# Mutating a minibinder against a Stigmatella TetR regulator

The target is a TetR family transcriptional regulator from Stigmatella.

Target sequence: MKVTKEEAARHRAALIEAAGRLFRERGFEGVSLAEISKAAGLTHGAFYGHFTSKEDLAAQACGQVLDNVAANWRRVCEAEGPRALGTIASAYLSSRHRDNPGEGCPFATLGQDIARQEAPVRGAVTRGLRGILAILGPLFPGKTEAARKQKALAAYASLVGAMVLARSVEDPHLSEEILRSVAASLPLSPE

Starting minibinder: MSEKEARKLVMRLGIQAYFSGDSDDPEKNPLAAALAKYFMAMFSGSDEEVEKAFEEVLKLLRQ

Here is the predicted structure of the unmutated complex.
């Protein structure tokens, strides 16, 4: 049976969404295309109607995850105003984010895997990171745009590094201490 | 209250629920659990996932 253009778009979006979650949970190598198709509620053969390769899907899934993060952080900024940096940082450094990698940051789950990829994946991620930094930069104190961007870069790297370390250690108290320590290092605006 | 103001309120309630222990048990506190899920969808969720979670919050508020 042929599918409509709208059905095909929904199937493609479902594959991208499932891939984004599963890749973050298991790494690129830890999940098969068949598993992604099944998680999307589609047949094994459905993948080849939408994507040329696993790397093609990975590029689009990583790009989509980062676009979602950017859109949602813009909403947080609009709703929270001066509190936005604190809200974003607290949510990022939370035990809920640590314990649910499939719903969080692709850099903290896939950063080294992405670094081993070719231009499509790394290109999509580069564009996504620029979008995130454009949101974060204005949230930091500084007399120039360059100074604010420098602070946002350092802070974002710290968030990612904290999450990687907090997930890696066996001791739950050390894990939480890492998250709290990075949170304390951030220049949060008073309410 | 305008829709913009209502979305800001639900966002703040979702943030509070996200960090609350009460949101971990949907049987004990289904509204807190729905609010926390809404804010979690706001992390990396698609527009569709965010709107679905928001609608679940509204459903519970109307009960």
């Amino acid at each position: 049976m042929k599918v409509t253009k709208e059905e095909a778009a929904r199937h493609r979006a479902a594959l991208i969404e499932a891939a984004g979650r599963l890749f973050r949970e298991r790494g690129f190598e830890g999940v098969s295309l068949a598993e992604i198709s099944k998680a999307a509620g589609l047949t094994h053969g459905a993948f080849y109607g939408h994507f040329t390769s696993k790397e093609d899907l990975a590029a689009q899934a990583c790009g989509q995850v980062l676009d979602n993060v950017a859109a949602n952080w813009r909403r947080v900024c609009e709703a929270e105003g001066p509190r936005a940096l604190g809200t974003i940082a607290s949510a990022y450094l939370s035990s809920r984010h640590r314990d649910n990698p499939g719903e969080g940051c692709p850099f903290a789950t896939l950063g080294q895997d992405i670094a081993r990829q070719e231009a499509p994946v790394r290109g999509a991620v580069t564009r996504g990171l620029r979008g995130i930094l454009a949101i974060l930069g204005p949230l930091f104190p500084g007399k120039t745009e360059a100074a604010r961007k420098q602070k946002a870069l350092a802070a974002y790297a710290s968030l990612v590094g904290a999450m990687v370390l907090a997930r890696s250690v066996e001791d739950p108290h050390l894990s939480e201490e890492i998250l709290r320590s990075v949170a304390a290092s951030l220049p949060l605006s008073p309410e | 209250m305008s829709e913009k103001e209502a979305r800001k309120l639900v966002m703040r309630l979702g943030i509070q629920a996200y960090f609350s222990g009460d949101s971990d048990d949907p049987e004990k506190n289904p509204l807190a659990a729905a609010l926390a899920k809404y804010f979690m969808a706001m992390f990396s969720g698609s527009d569709e996932e965010v709107e679905k979670a928001f609608e679940e919050v509204l459903k519970l508020l109307r009960q």

Every structure and outcome here is a computed prediction, and none rests on measurement.

## 1. Met11Arg and Ser44Asp

In silico, Met11Arg with Ser44Asp looks like a large downgrade from the reference, the best design so far (here the starting one). Met11, in the binder's first helix, packs against target Val76 and Ala79. Ser44, in a loop, hydrogen-bonds to target Arg24, Asn68 and the Glu103 backbone. The mutant cannot be placed reliably, and either new charge could be responsible.

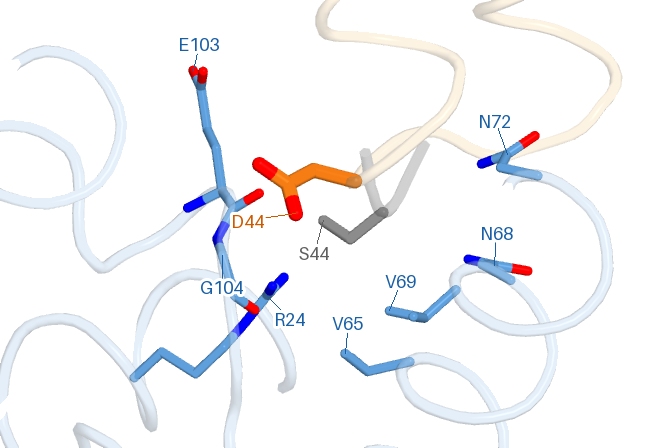
Ser44Asp overlaid on the reference pose near target Arg24, Asn68 and Glu103, with the old side chain gray, the new one orange and target residues blue. Only one of the repeated predictions is pictured each time, with dashes for its possible hydrogen bonds; some don't hold up in repeat predictions, and the text doesn't count them.

## 2. Phe19Ile and Ser46Glu

With Phe19Ile and Ser46Glu, predicted binding worsens. In helix 1, Ile19 keeps the phenylalanine's contact with target Ser90 and adds Ala91, while loop residue Glu46 only grazes the target. The binder shifts, and its Tyr18 loses a hydrogen bond to target Ser94. Other contacts form, so the cause is unclear.

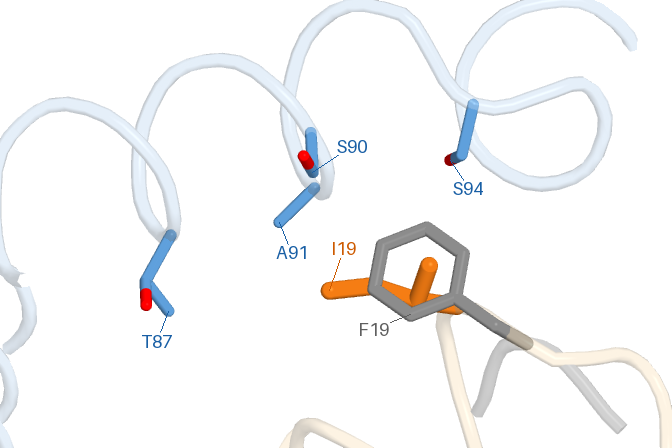
Phe19Ile beside target Thr87, Ser90, Ala91 and Ser94.

## 3. Phe19Tyr and Glu49Lys

The interface with Phe19Tyr and Glu49Lys is likely worse than the reference's. Tyr19 adds a hydrogen bond to target Ser90. In helix 3, Lys49 replaces a like-charge approach to target Glu17 with a salt bridge to Glu103. Losses elsewhere may outweigh these gains: binder Arg12 gives up its salt bridge to target Glu80, and binder Tyr18 leaves target Ser94.

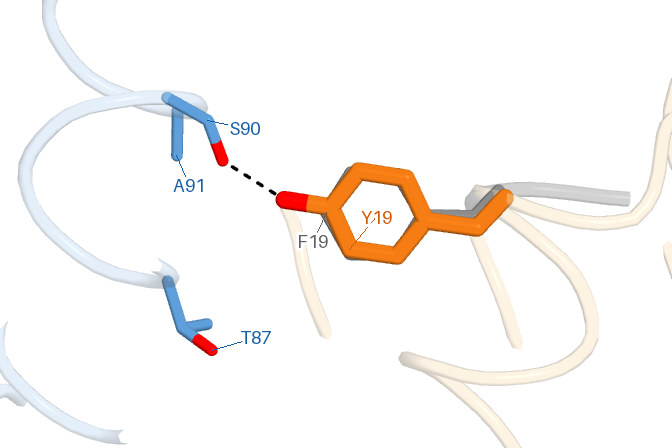
Phe19Tyr near target Thr87, Ser90 and Ala91, with the old binder overlaid on the new pose.

## 4. Tyr18Arg

Tyr18Arg looks like a large downgrade in silico. This helix 1 tyrosine packs against target Ala91, Ser94 and Arg96, hydrogen-bonding to Ser94 and, through backbone, to Arg96. The mutant has no dependable pose. Arginine probably suits the site poorly because it removes the ring and brings positive charge toward target Arg96.

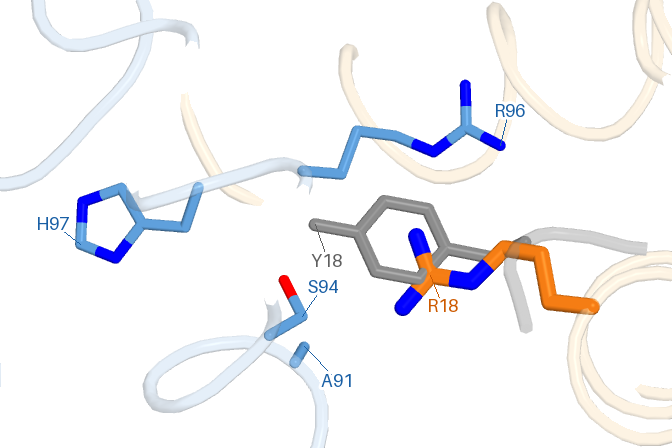
Tyr18Arg overlaid on the reference pose beside target Ala91, Ser94, Arg96 and His97.

## 5. Lys8Leu, Phe43Val and Gly45His

Under Lys8Leu, Phe43Val and Gly45His, predicted binding worsens sharply. In the reference, Lys8 rests on target Ala79, Phe43 in helix 2 lies against target Tyr92, His97 and Gly104, and Gly45 makes a backbone hydrogen bond to target Asn72. No convincing complex emerges. Replacing a flexible loop glycine could be costly, but the three effects cannot be separated.

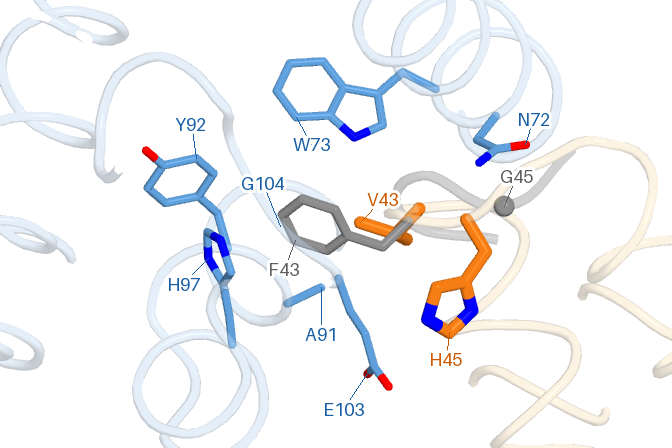
Phe43Val and Gly45His near target Asn72, Tyr92, His97 and Gly104.

## 6. Met40Lys

Met40Lys likely gives a better interface, and this mutant becomes the reference. In helix 2, Met40 packs against target Arg96 and Glu103, whereas Lys40 forms a salt bridge with Glu103. Pairing that acid with a positive charge plausibly explains the gain. The binder also moves: its Ala41 and Met42 gain backbone hydrogen bonds to target Arg75, while its Lys4 loses a salt bridge to target Glu78.

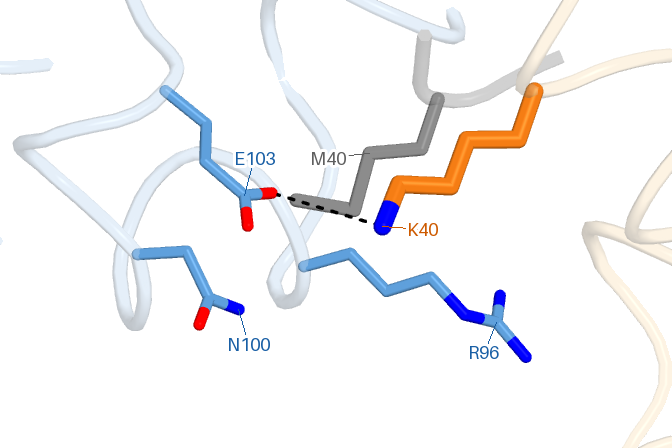
Met40Lys beside target Arg96, Asn100 and Glu103.

## 7. Arg12Lys, Ser23Arg and Asp47His

Computationally, Arg12Lys, Ser23Arg and Asp47His amount to a large downgrade. Arg12 forms salt bridges with target Glu80 and Glu191, but Lys12 holds no lasting contact. Loop residue 23 trades a hydrogen bond to target Arg96 for a like-charge approach. In helix 3, His47 merely brushes target Arg75, the aspartate's salt-bridge partner. All three could contribute.

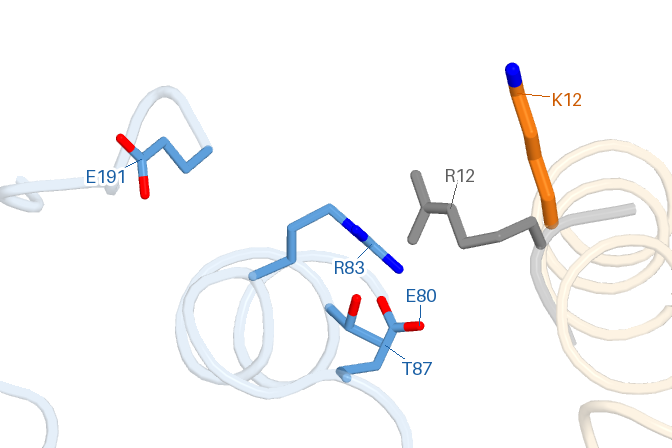
Arg12Lys near target Glu80, Arg83, Thr87 and Glu191.

## 8. Ile15Arg and Phe43Asn

For Ile15Arg with Phe43Asn, predicted binding falls steeply. Ile15, in helix 1, lightly touches target Glu80 and Thr87, while Phe43 now packs against target Trp73, Ile88 and Ala91. The mutant finds no trustworthy pose. A long charged residue at 15 or a short polar one at 43 may be at fault.

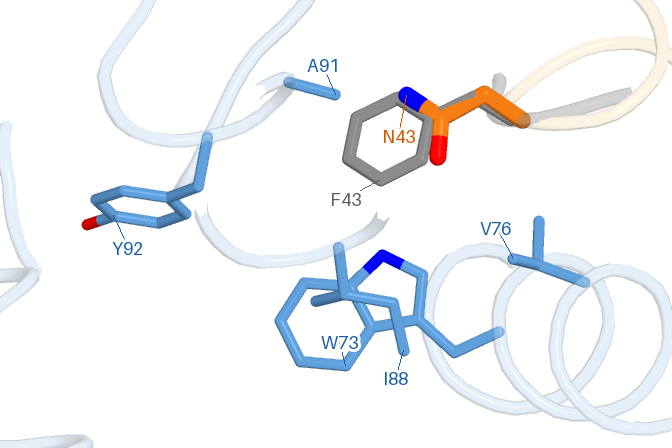
Phe43Asn overlaid on the reference pose near target Trp73, Val76, Ile88, Ala91 and Tyr92.

## 9. Phe19Leu and Asp47Asn

The interface with Phe19Leu and Asp47Asn is likely better, and both mutations are carried forward. Leu19 stays against target Ser90 but loses Ala91. Asn47 holds target Arg75 by a hydrogen bond instead of a salt bridge. These contacts do not explain the gain, though they suggest that neither the ring nor the charge is essential.

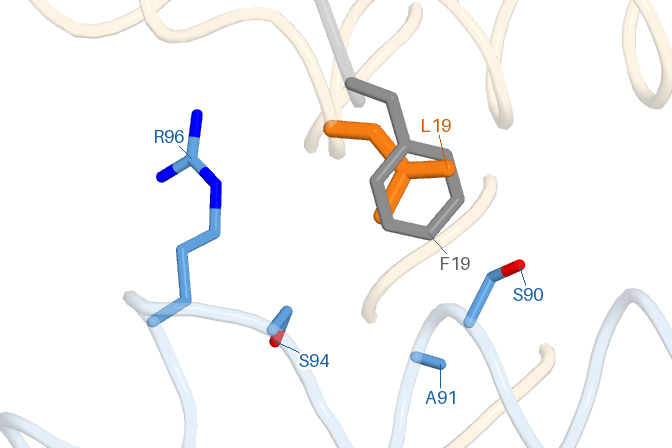
Phe19Leu beside target Ser90, Ala91, Ser94 and Arg96.

## 10. Leu19Val, Asp24Ser and Phe43Leu

Modelled together, Leu19Val, Asp24Ser and Phe43Leu look like a large downgrade. The shorter Val19 only skims target Ser90, and loop residue 24 loses its salt bridge to target Arg96. Leu43 keeps target Ala91 and gains a backbone hydrogen bond to Asn72, but no longer packs against Trp73 or Ile88. Thinning three contacts at once may be too much.

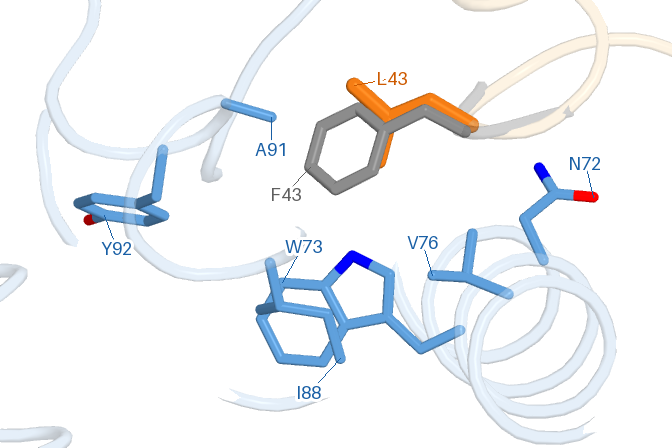
Phe43Leu near target Asn72, Trp73, Ile88 and Ala91.

## 11. Ser23Trp and Met42Trp

Ser23Trp with Met42Trp makes predicted binding much worse. Ser23 hydrogen-bonds to target Arg96, and Met42, in helix 2, lies against target Arg75 with a backbone hydrogen bond to it. The mutant's position on the target is uncertain, perhaps because one or both bulky rings do not fit.

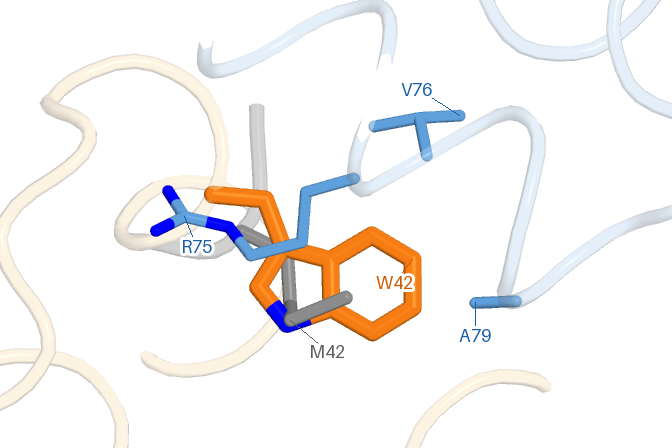
Met42Trp overlaid on the reference pose beside target Arg75, Val76 and Ala79.

## 12. Met42Leu

Met42Leu likely gives a far worse interface than the reference. Leu42 still packs against target Arg75 and adds Asn72, but its backbone hydrogen bond moves from Arg75 to Asn72. Binder Ala41 and Gly45 also lose their backbone bonds to Arg75, and binder Phe43 leaves target Ile88. The branched side chain may disturb this pose's backbone network, at a cost that new helix 1 packing does not repay.

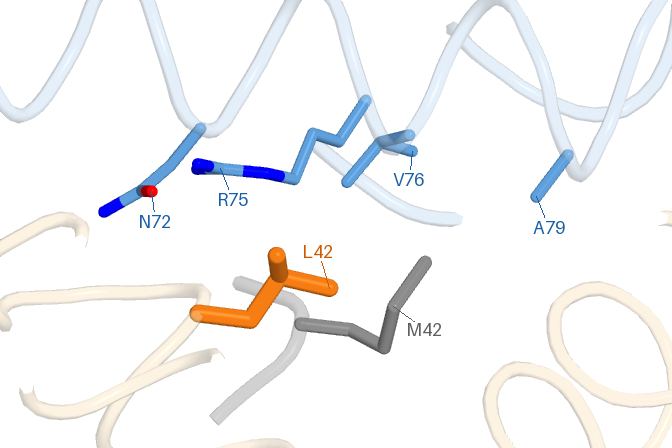
Met42Leu beside target Asn72, Arg75, Val76 and Ala79.

## 13. Ile15Ala, Ala36Tyr and Phe43Gln

In silico, Ile15Ala, Ala36Tyr and Phe43Gln look like an upgrade, and all three enter the reference. Ala15 loosens the contact with target Thr87, and Tyr36 in helix 2 just reaches target Arg96. Gln43 gives up the ring's packing for light touches on target Val69, Asn72, Ala91 and Glu103.

The binder shifts, bringing its Lys8 onto target Ala79 and its Met11 onto target Arg75, while its Ser23 and Asp24 release target Arg96. The gain may come from this reseating, and no single mutation can be credited.

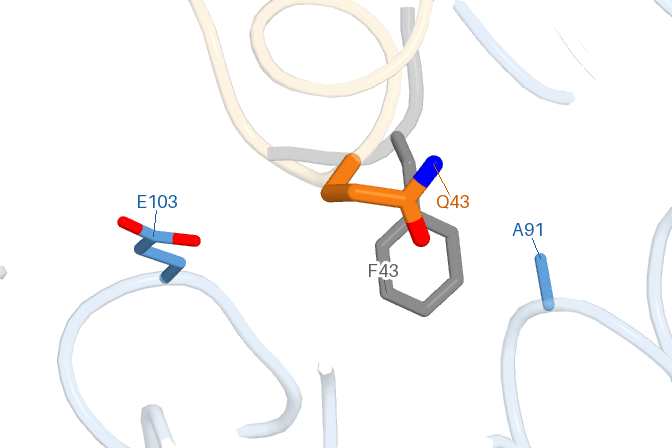
Phe43Gln near target Ala91 and Glu103, with the old binder overlaid on the new pose.

## 14. Ser2Thr, Glu55Ala and Leu60Val

With Ser2Thr, Glu55Ala and Leu60Val, predicted binding holds about level, and the reference stays. Position 2, near the N-terminus, and positions 55 and 60, in helix 3, make no persistent target contact before or after. That probably explains the tolerance.

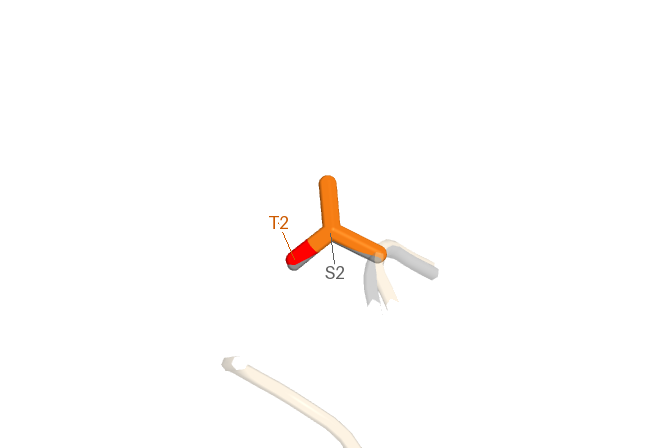
Ser2Thr, with no target residue close enough to draw.

## 15. Ser23Asp, Lys52Arg and Val57Ala

The interface with Ser23Asp, Lys52Arg and Val57Ala is likely about equal to the reference's, so none is kept. Position 23 has already left target Arg96, and aspartate does not restore the contact. Helix 3 positions 52 and 57 likewise stay clear of the target.

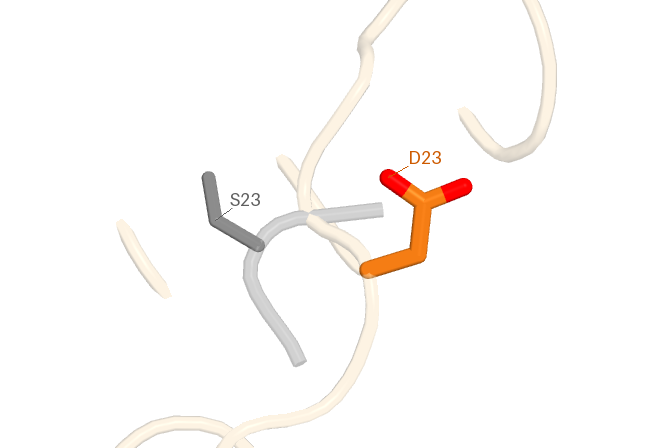
Ser23Asp, with no target residue near enough to show.

## 16. Ser2Thr and Met42Leu

Ser2Thr with Met42Leu looks like a wash in silico, leaving the reference unchanged. Thr2 stays off the target. Leu42 keeps the methionine's packing and backbone hydrogen bond at target Asn72, but loses its packing against Arg75. Leucine may cost less than in mutant 12 because this reference already bonds position 42 to Asn72.

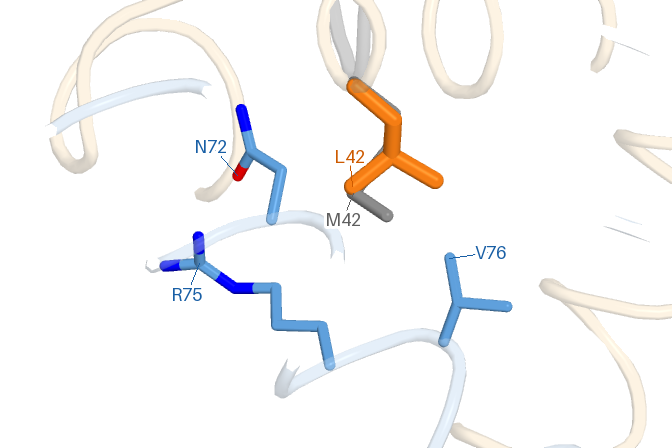
Met42Leu beside target Asn72, Arg75 and Val76.

## The final design

Mutant 13 is the best overall, with a confidently modelled interface and predicted binding far better than the start's. It carries Ile15Ala, Phe19Leu, Ala36Tyr, Met40Lys, Phe43Gln and Asp47Asn.

Final sequence: MSEKEARKLVMRLGAQAYLSGDSDDPEKNPLAAALYKYFKAMQSGSNEEVEKAFEEVLKLLRQ

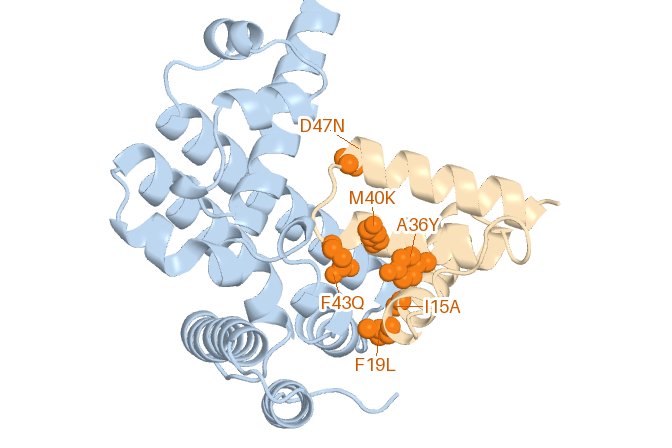
The final complex, with the target pale blue, the binder pale orange and side chains that differ from the start as orange spheres.

## What this target wants from a binder

Single mutations give the clearest guidance. The predictions favor lysine at binder position 40, paired with target Glu103, and tyrosine at 18, against target Arg96. Methionine is the safer choice at 42, beside target Asn72 and Arg75.

The remaining preferences are inferred from contacts and combined mutations. They favor nonpolar packing from binder Met11 against target Val76 and Ala79, Leu19 against target Ser90, and Phe39 against target Thr87 and Ala91. Binder Ser44 and Gly45 form a small loop that hydrogen-bonds to target Arg24, Asn68, Asn72 and Glu103. Binder Asn47 and Glu51 give target Arg75 polar and acidic partners. Position 43 needs no ring when glutamine comes with Ala15 and Tyr36.

The predictions argue against arginine at 18 and, more tentatively, against positive charge or bulk at 23, tryptophan at 42 and changes to residues 44 and 45. Each mutation is best judged in the current pose, since the same substitution can be costly in one design and neutral in another.